Designing a two-helix minibinder against an LPS-assembly lipoprotein: sixteen trials

The target is the LPS-assembly lipoprotein from Pelagibacterium. The site is awkward because it mixes two kinds of chemistry. Greasy side chains on a sheet and a neighbouring helix want to be buried, but arginines sit among them and need partners for their charge. A binder has to cover the first without stranding the second. Every structure and every verdict here comes from computation; nothing was measured in a lab.

Target sequence: MSLPSLNRRHVLFGLGAALGTFALPGCTLTPVYSDRGAAAQRLNLRYAAPNSRLEQVFYQTLSARAGATRNHDAPELSVSIAISESRIGLTTVSTPLTEYQIVAAANYQVRRGDEVLVSGRRTATGGYQRSGQLVANDAAKSDAEERVVRALAETVRLALVAELSAP

Starting binder, 68 residues: SIIQQIRKVLQIMRETERKIEQLIRQIRENPNDPELQAQLRQQLRRNQRIMRQLEEYLEKLIAKLEAQ

Backbone model:
């Protein structure tokens, strides 16, 4: 449940508090890049409503670092995610596990009204193994899909940083 | 500039992404050729390592961007 995460959060919070006091007056030198609004809304984007669990994971991952805005004039990022898997490991008959690769593709657009400002396609892959236990296989696949989509979201975030920045 | 370096790394990553997709497709399409399968799997693992190295380098570039 939440027991280990609560303990880990308390440890991290305690360490952060000590380090936080250490970083007191030095904050003045980050204003060029770390405007509070700029850091929280690095890309100043709105996000489309997710149409799937994996789209929700994508937006949550990307917005955690890129920020979000309620400004209706800000451009909106939308994504369509396609998932596939391929059996990769044709191993000997002595091995009970079969290796699969998840391929996730994101087709994304940043729009302001009817104008498309940026569009593109990126992919990410990740592996998992299947056994004869169906419930374990479903969990492994779901975990791999989320891991791959989180990596994909980070790659798209960085592509957007590059594409939306001044040349 | 750091942004230009990020753009270049992202371009190389895109090319590597395409290669990985191609390799996965080739493995799927050649199920009865074990020598080709082994060769393709080796190439796949190599390109996945390249992707991890590019991701690590990209993280360093982002850290530099945030520090300036």
């Amino acid at each position: 449940m939440s027991l280990p995460s609560l303990n880990r959060r308390h440890v991290l919070f305690g360490l952060g508090a000590a380090l936080g006091t250490f970083a007191l007056p030095g904050c003045t030198l980050t204003p060029v890049y770390s405007d509070r609004g700029a850091a929280a809304q690095r890309l100043n984007l709105r996000y489309a409503a997710p149409n799937s669990r994996l789209e929700q994971v994508f937006y949550q991952t990307l917005s955690a670092r890129a920020g979000a805005t309620r400004n209706h004039d800000a451009p909106e990022l939308s994504v369509s995610i396609a998932i596939s898997e391929s059996r990769i490991g044709l191993t000997t008959v002595s091995t009970p596990l079969t290796e699969y690769q998840i391929v996730a593709a994101a087709n994304y657009q940043v729009r302001r009204g009817d104008e498309v400002l940026v569009s593109g396609r990126r992919t990410a892959t990740g592996g998992y193994q299947r056994s004869g236990q169906l419930v374990a296989n479903d969990a492994a696949k779901s975990d791999a899909e989320e891991r791959v989509v989180r990596a994909l979201a980070e790659t798209v975030r960085l592509a957007l940083v590059a594409e939306l920045s001044a040349p | 500039s750091i942004i230009q370096q990020i753009r270049k790394v992202l371009q190389i990553m895109r090319e590597t992404e395409r290669k990985i997709e191609q390799l996965i497709r080739q493995i799927r399409e050649n199920p009865n050729d074990p020598e080709l399968q082994a060769q393709l799997r080796q190439q796949l693992r190599r390109n996945q390592r390249i992707m991890r190295q590019l991701e690590e380098y990209l993280e360093k570039l982002i850290a530099k961007l945030e520090a300036q």

In the starting model, the binder's helix 1 ran along the target's strands and arginines, while helix 2 covered Ile88 at one end and Leu158 at the other. Below, mutations and the residues they replace belong to the binder, and the residues they touch belong to the target. Each trial is compared with the baseline, the best design so far.

1. The first trial combined I3A and I27V on helix 1 with E66F near the end of helix 2. Ile3 lightly touched Val161, Ala162 and Ser165, Ile27 packed on Ile88, and Glu66 only grazed Arg65. Together they were predicted to be harmless, with no real gain, so the baseline stayed put. Phe66 now packed on Ala40, Gln41, Val161 and Ser165, and Val27 kept Ile88, but Ala3 lost its contacts and Arg7 let go of Ala162. Those gains and losses may have cancelled out.

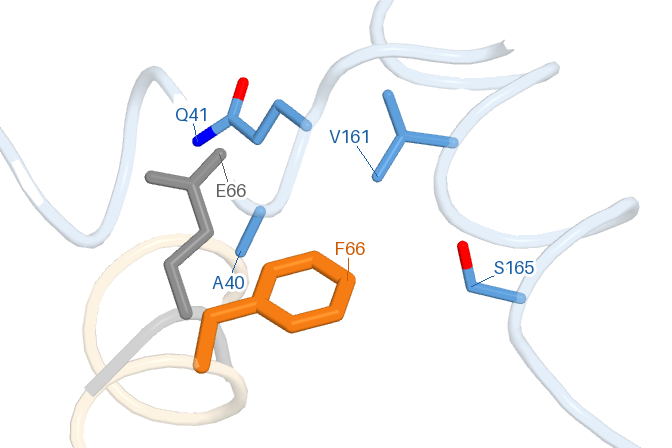
Close-up of E66F with the old binder laid onto the new pose: old side chain gray, new one orange, target residues Ala40, Gln41, Val161 and Ser165 blue. The close-ups each come from a single predicted structure, whose polar contacts are dashed; the text follows the consensus of the predictions, so the two can differ.

2. Next came E17P and I24L on helix 1, with L65W and E66V on helix 2. Glu17 formed a salt bridge with Arg122 and hydrogen-bonded to the backbone of Thr123. Ile24 packed on Ile88, Gln101 and Val103, while Leu65 and Glu66 had only light contacts. This set ranked far worse and was dropped. The model no longer settled on a believable pose, so there are no new contacts to read. Proline disrupts helices, which makes E17P the likeliest culprit, though the trial doesn't isolate it.

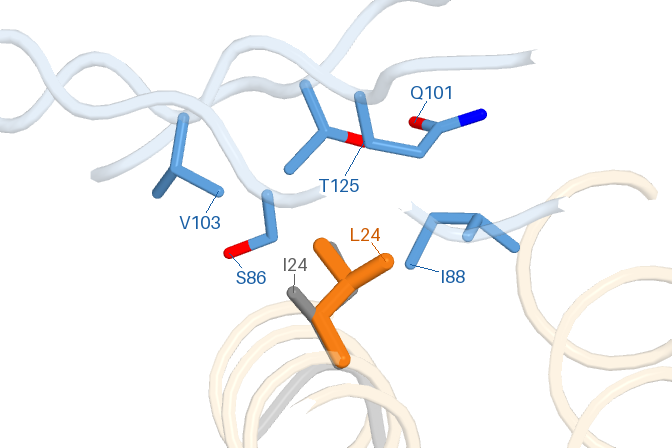
Close-up of I24L, the variant laid onto the earlier design's pose, with target residues Ser86, Ile88, Gln101, Val103 and Thr125.

3. E21D, I24T and P31M were tried on the same baseline. Glu21 held a salt bridge with Arg121 and packed on Thr123, Ile24 filled the greasy spot described above, and Pro31, in the loop between the helices, brushed Leu90. The trio was expected to reduce affinity severely, and the baseline stood. Again the prediction offered no dependable pose. Threonine is smaller and more polar than isoleucine, a plausible handicap beside Ile88 and Val103.

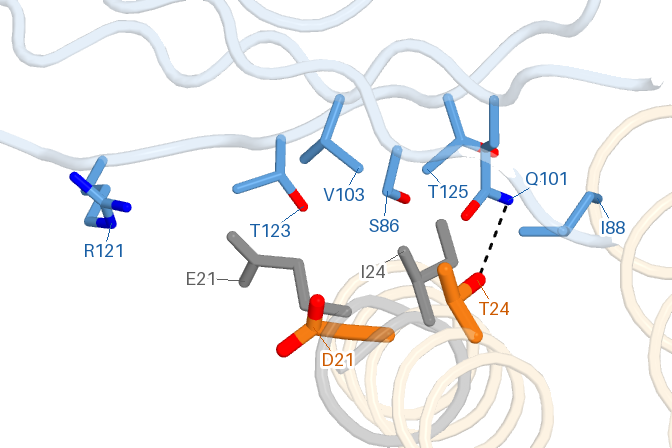
Close-up of I24T and E21D with target residues Ser86, Ile88, Gln101, Val103, Arg121, Thr123 and Thr125.

4. This trial made R14W, E17Y and I27V on helix 1 and R41F on helix 2. Arg14 packed on Arg122 despite the matching charge, Glu17 paired with that same arginine, Ile27 sat on Ile88, and Arg41 hydrogen-bonded to the backbone of Ile88. Was it helpful? No: it was predicted to be very harmful, and none of it was kept. With the pose lost, the cause is a guess, but tyrosine can't replace Glu17's negative charge.

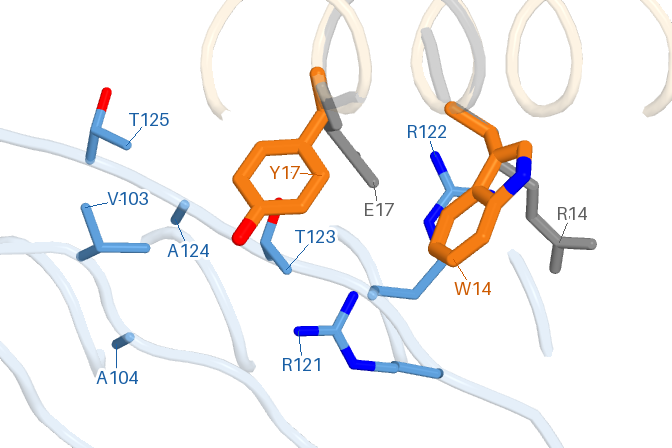
Close-up of E17Y and R14W, the variant laid onto the earlier design's pose, with target residues Val103, Ala104, Arg121, Arg122, Thr123, Ala124 and Thr125.

5. R7K, M13P and E21D all fell on helix 1. Arg7 hydrogen-bonded to Ser165 and to the backbone of Ala162, Met13 lightly touched Arg122 and Thr155, and Glu21 paired with Arg121. The modelled interface deteriorated drastically, leaving no pose worth interpreting, and the baseline was unchanged. A proline in mid-helix is the simplest explanation, so the trial says little about the gentler R7K.

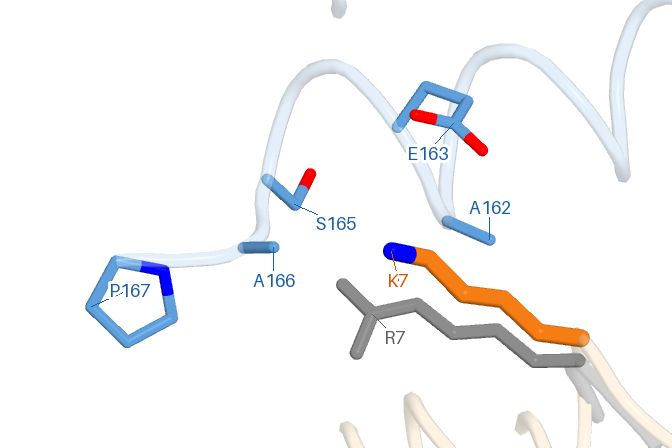
Close-up of R7K with target residues Ala162, Glu163, Ser165, Ala166 and Pro167.

6. Four more helix 1 positions changed: I3Q, M13L, E21W and I24Q. Ile3 and Met13 made light contacts, Glu21 held Arg121, and Ile24 packed on Ile88, Gln101 and Val103. The combination ranked far worse, so the starting design remained the baseline. No reliable arrangement came out of the model. Glutamine at 24 would put a polar group in a mostly greasy spot, which may have contributed.

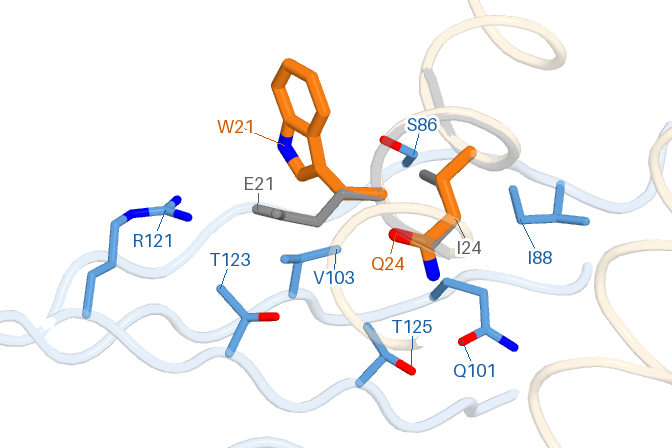
Close-up of I24Q and E21W, the variant laid onto the earlier design's pose, with target residues Ser86, Ile88, Gln101, Val103, Arg121, Thr123 and Thr125.

7. This set was L10A on helix 1 with Q48N, L65A and E66K on helix 2. Leu10 packed on Leu158 and Ala159 while its backbone hydrogen-bonded to Arg122. Gln48 hydrogen-bonded to Gln101, and the other two had slight contacts. It was expected to hurt badly and was discarded. The pose could not be trusted. Alanine gives up most of leucine's greasy bulk, a possible reason, though not separable from the other three mutations.

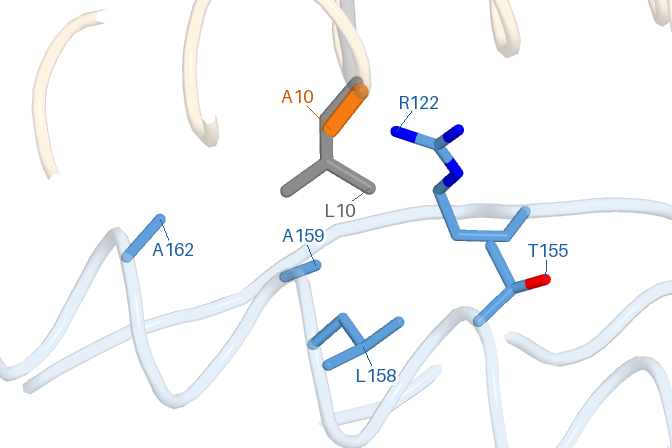
Close-up of L10A, the variant laid onto the earlier design's pose, with target residues Arg122, Thr155, Leu158, Ala159 and Ala162.

8. Here P31I in the loop joined E55I and E66F on helix 2. Pro31 brushed Leu90, Glu55 had no steady contact, and Glu66 grazed Arg65. This trio ranked better, and all three mutations went into a new baseline. The pose shifted: Phe66 packed on Ala40, Gln41 and Val161, Ile31 and Ile55 made light contacts, and Arg41 gained a salt bridge with Glu99. Arg7 lost Ala162, and Leu10 lost Leu158. Phe66's broad greasy ring may have helped, but E66F had brought no gain in trial 1, so the credit belongs to the set.

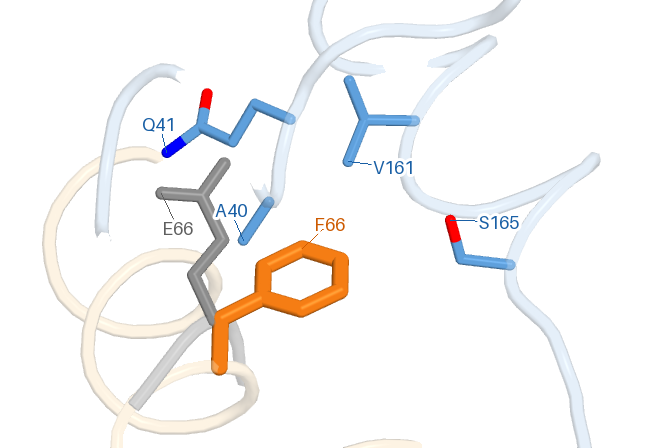
Close-up of E66F with the old binder laid onto the new pose and target residues Ala40, Gln41, Val161 and Ser165.

9. On the new baseline, E17V, E21D and R28K changed helix 1 and F66I changed helix 2. Glu17 and Glu21 were paired with Arg122 and Arg121, Arg28 hydrogen-bonded to Ser86, and Phe66 had its new packing. Affinity was expected to fall sharply, and the baseline held. No credible pose survived. Valine removes the charge facing Arg122, a likely contributor among several.

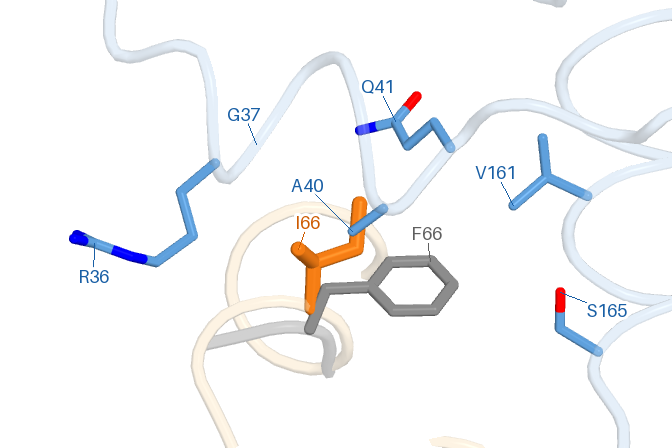
Close-up of F66I, the variant laid onto the earlier design's pose, with target residues Arg36, Gly37, Ala40, Gln41, Val161 and Ser165.

10. R14H and R28Y on helix 1 were paired with E59M on helix 2. Arg14 lay against like-charged Arg122, Arg28 hydrogen-bonded to Ser86, and Glu59 packed on Leu158 with Glu154's matching charge nearby. The change was predicted to be neutral, so it was not carried forward. In a shifted pose, His14 still packed on Arg122, Tyr28 moved to Arg87, and Met59 packed on Ala39 and Leu158. New packing probably made up for the lost hydrogen bond.

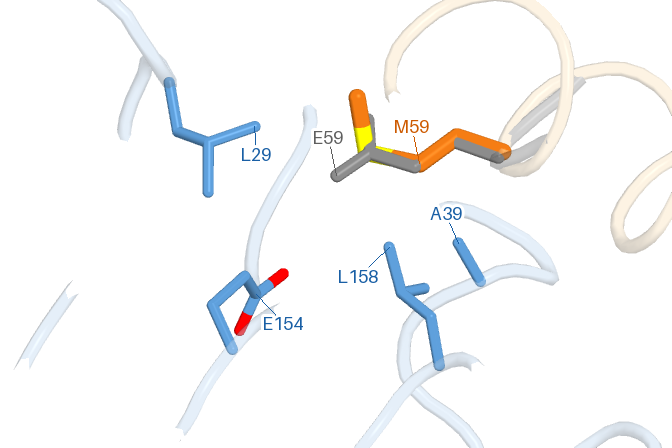
Close-up of E59M with the old binder laid onto the new pose and target residues Leu29, Ala39, Glu154 and Leu158.

11. E21R and I27L on helix 1, I31E in the loop and Q48F on helix 2 came next. Glu21 paired with Arg121, Ile27 packed on Ile88, Ile31 made light contacts, and Gln48 hydrogen-bonded to Gln101 and Thr125. The result ranked far worse, and the baseline didn't move. This time there was a pose to inspect. Glu31 formed a salt bridge with Arg87 and Phe48 packed on Leu19 and Phe22, but Arg21 kept only faint contacts and Glu17 lost its salt bridge with Arg122. Placing a positive charge near Arg121 probably hurt.

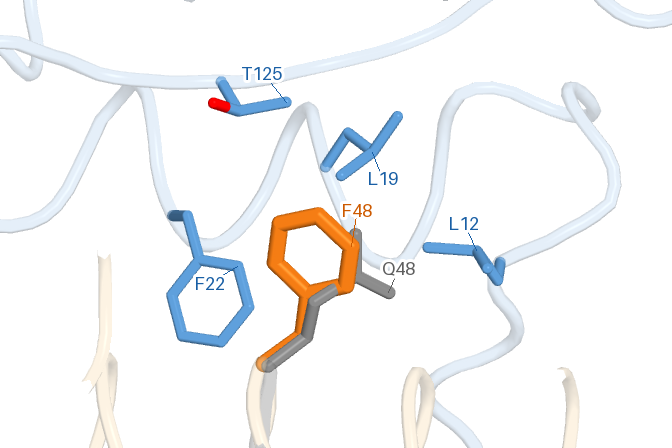
Close-up of Q48F with the old binder laid onto the new pose and target residues Leu12, Leu19, Phe22 and Thr125.

12. R7N, L10G and E17Q on helix 1 were combined with I62V on helix 2. By now Arg7 only grazed Ala166, Leu10 packed on Ala159, Glu17 held Arg122, and Ile62 packed on Leu158. The group was predicted to be strongly harmful and was rejected. It left no usable pose. Glutamine is close to glutamate in size but uncharged, so the missing salt bridge is a reasonable suspect.

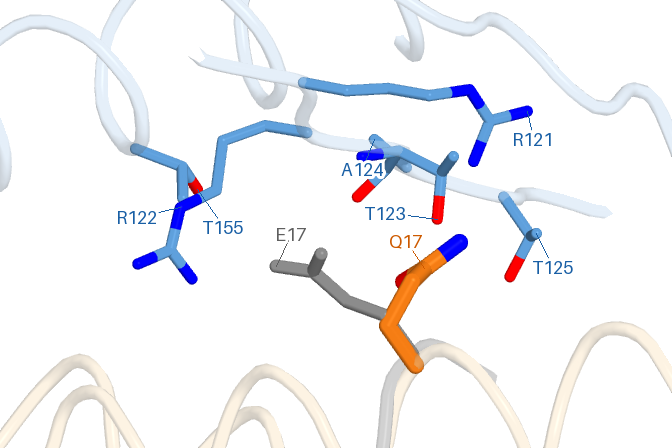
Close-up of E17Q, the variant laid onto the earlier design's pose, with target residues Arg121, Arg122, Thr123, Ala124, Thr125 and Thr155.

13. I31Y changed the loop, while I55Q and E59W changed helix 2. Ile31 and Ile55 had light contacts, and Glu59 packed on Leu158. The modelled interface deteriorated, clearly but less drastically than in the collapses above, and the baseline stayed. Tyr31 and Gln55 had no steady contacts, and Trp59 packed on Arg65 and Glu154. Arg41 also lost its salt bridge with Glu99, which may account for part of the drop.

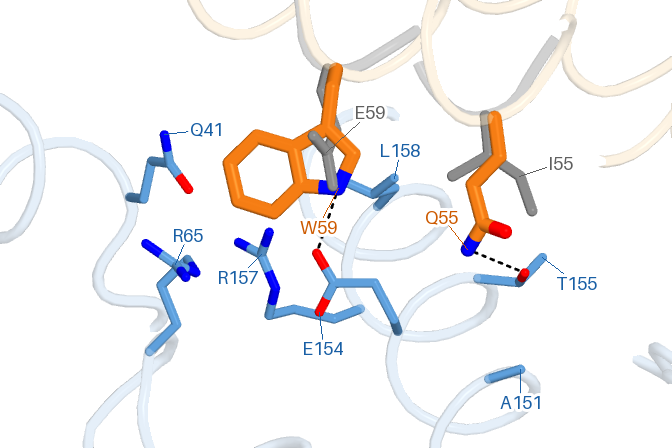
Close-up of E59W and I55Q with target residues Gln41, Arg65, Ala151, Glu154, Thr155, Arg157 and Leu158.

14. I20L and R28Q on helix 1 went in with Q37H on helix 2. Ile20 packed on Thr125, Arg28 hydrogen-bonded to Ser86, and Gln37 hydrogen-bonded to the backbone of Ile88. Affinity was expected to stay about level, so the baseline was kept. Gln28 and His37 preserved those hydrogen bonds, while Leu20 touched Thr125 more lightly. Each polar swap kept the ability to hydrogen-bond, which probably explains the tolerance.

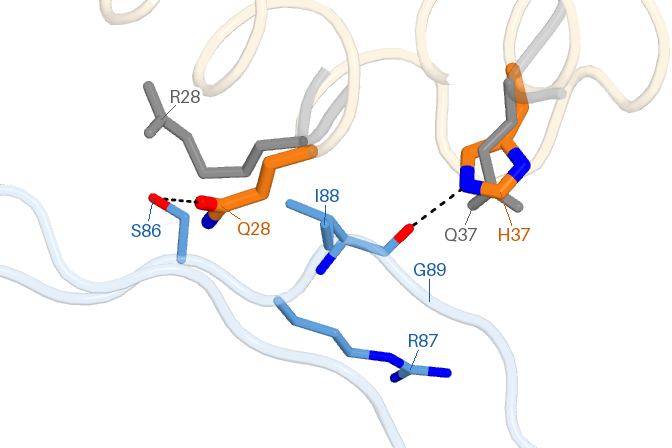
Close-up of Q37H and R28Q with target residues Ser86, Arg87, Ile88 and Gly89.

15. This trial put I3A, R14T and I27V on helix 1 and I62L on helix 2. Ile3 had no steady contact, Arg14 crowded Arg122, Ile27 packed on Ile88, and Ile62 packed on Leu158. The set was predicted to be helpful, and all four joined the baseline. Thr14 hydrogen-bonded to Arg122, Val27 stayed on Ile88, and Leu62 now reached Val161 and Ala162 as well as Leu158. Relieving the like charge beside Arg122 may have helped, though no single mutation was isolated.

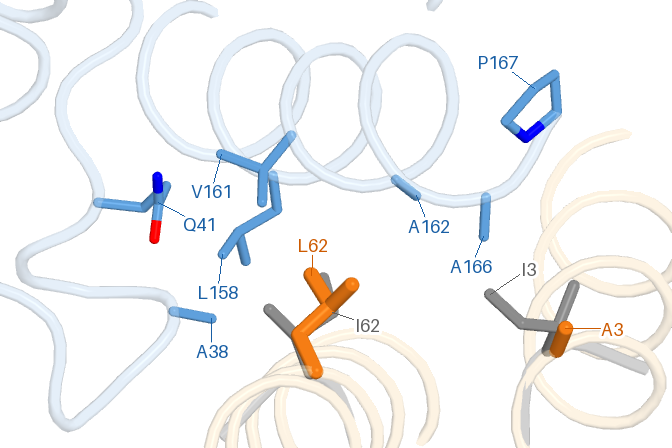
Close-up of I62L and I3A with target residues Ala38, Gln41, Leu158, Val161, Ala162, Ala166 and Pro167.

16. The last trial made A3Q, E17D and I24A on helix 1 and A63S on helix 2. Ala3 grazed Ala166, Glu17 held Arg122, Ile24 packed on Gln101 and Thr125, and Ala63 touched nothing steadily. It ranked about level, and the baseline was retained. Asp17 kept the salt bridge and hydrogen-bonded to Thr123, and Gln3 packed on Ala166, but Ala24 made only light contacts and Val27 lost Ile88. Keeping the negative charge at 17 probably helped offset the lost packing.

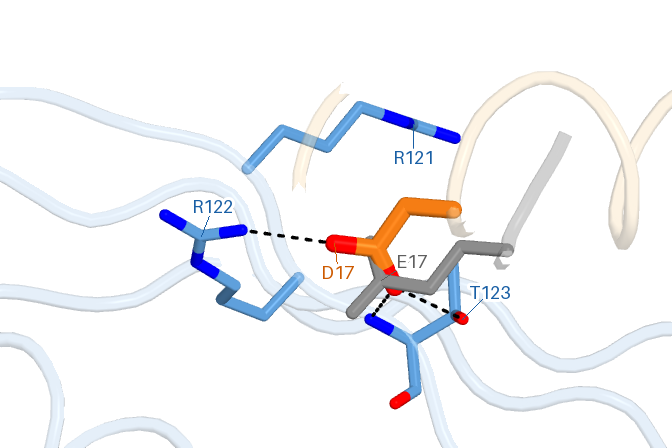
Close-up of E17D with target residues Arg121, Arg122 and Thr123.

The overall best was therefore the design from trial 15, carrying I3A, R14T, I27V, P31I, E55I, I62L and E66F. It ranked far better than the start, with a confidently predicted interface.

Final binder: SIAQQIRKVLQIMTETERKIEQLIRQVRENINDPELQAQLRQQLRRNQRIMRQLIEYLEKLLAKLFAQ

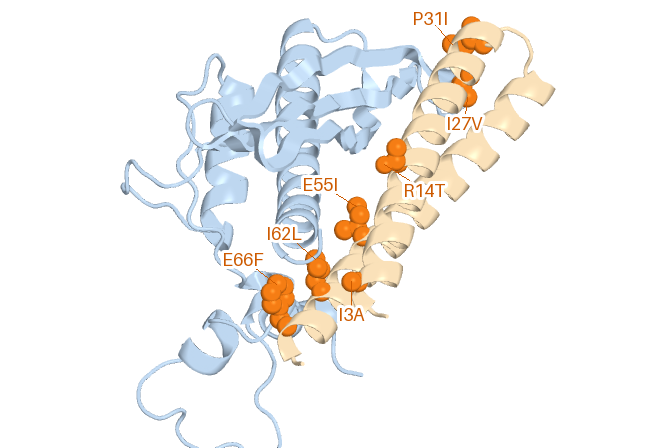
The whole final complex, target pale blue and binder pale orange, with side chains that differ from the start shown as orange spheres.

What does this target want from a binder? The predictions favor acids facing its arginines: Glu or Asp at 17 for Arg122, and Glu at 21 for Arg121. Every set that removed the charge at 17 failed, as did every set that altered 21, even to Asp, though always alongside other mutations. Position 14 does not need a positive charge, and Thr fits the best design.

For the greasy surface, they favor Leu at 10, Val or Ile at 27, Leu at 62 and Phe at 66. Position 24 looks best apolar: both polar swaps came in failed sets, while Ala was tolerated in one. Hydrogen-bonding side chains suit 37 and 48, and Arg41 is worth keeping for Glu99. Position 28 is more forgiving, since Gln and Tyr were both tolerated.

The things to avoid are proline within helix 1, a positive charge at 21 and, more tentatively, Trp at 59. Most mutations were tested in groups, so these are leads to test one at a time, not settled rules.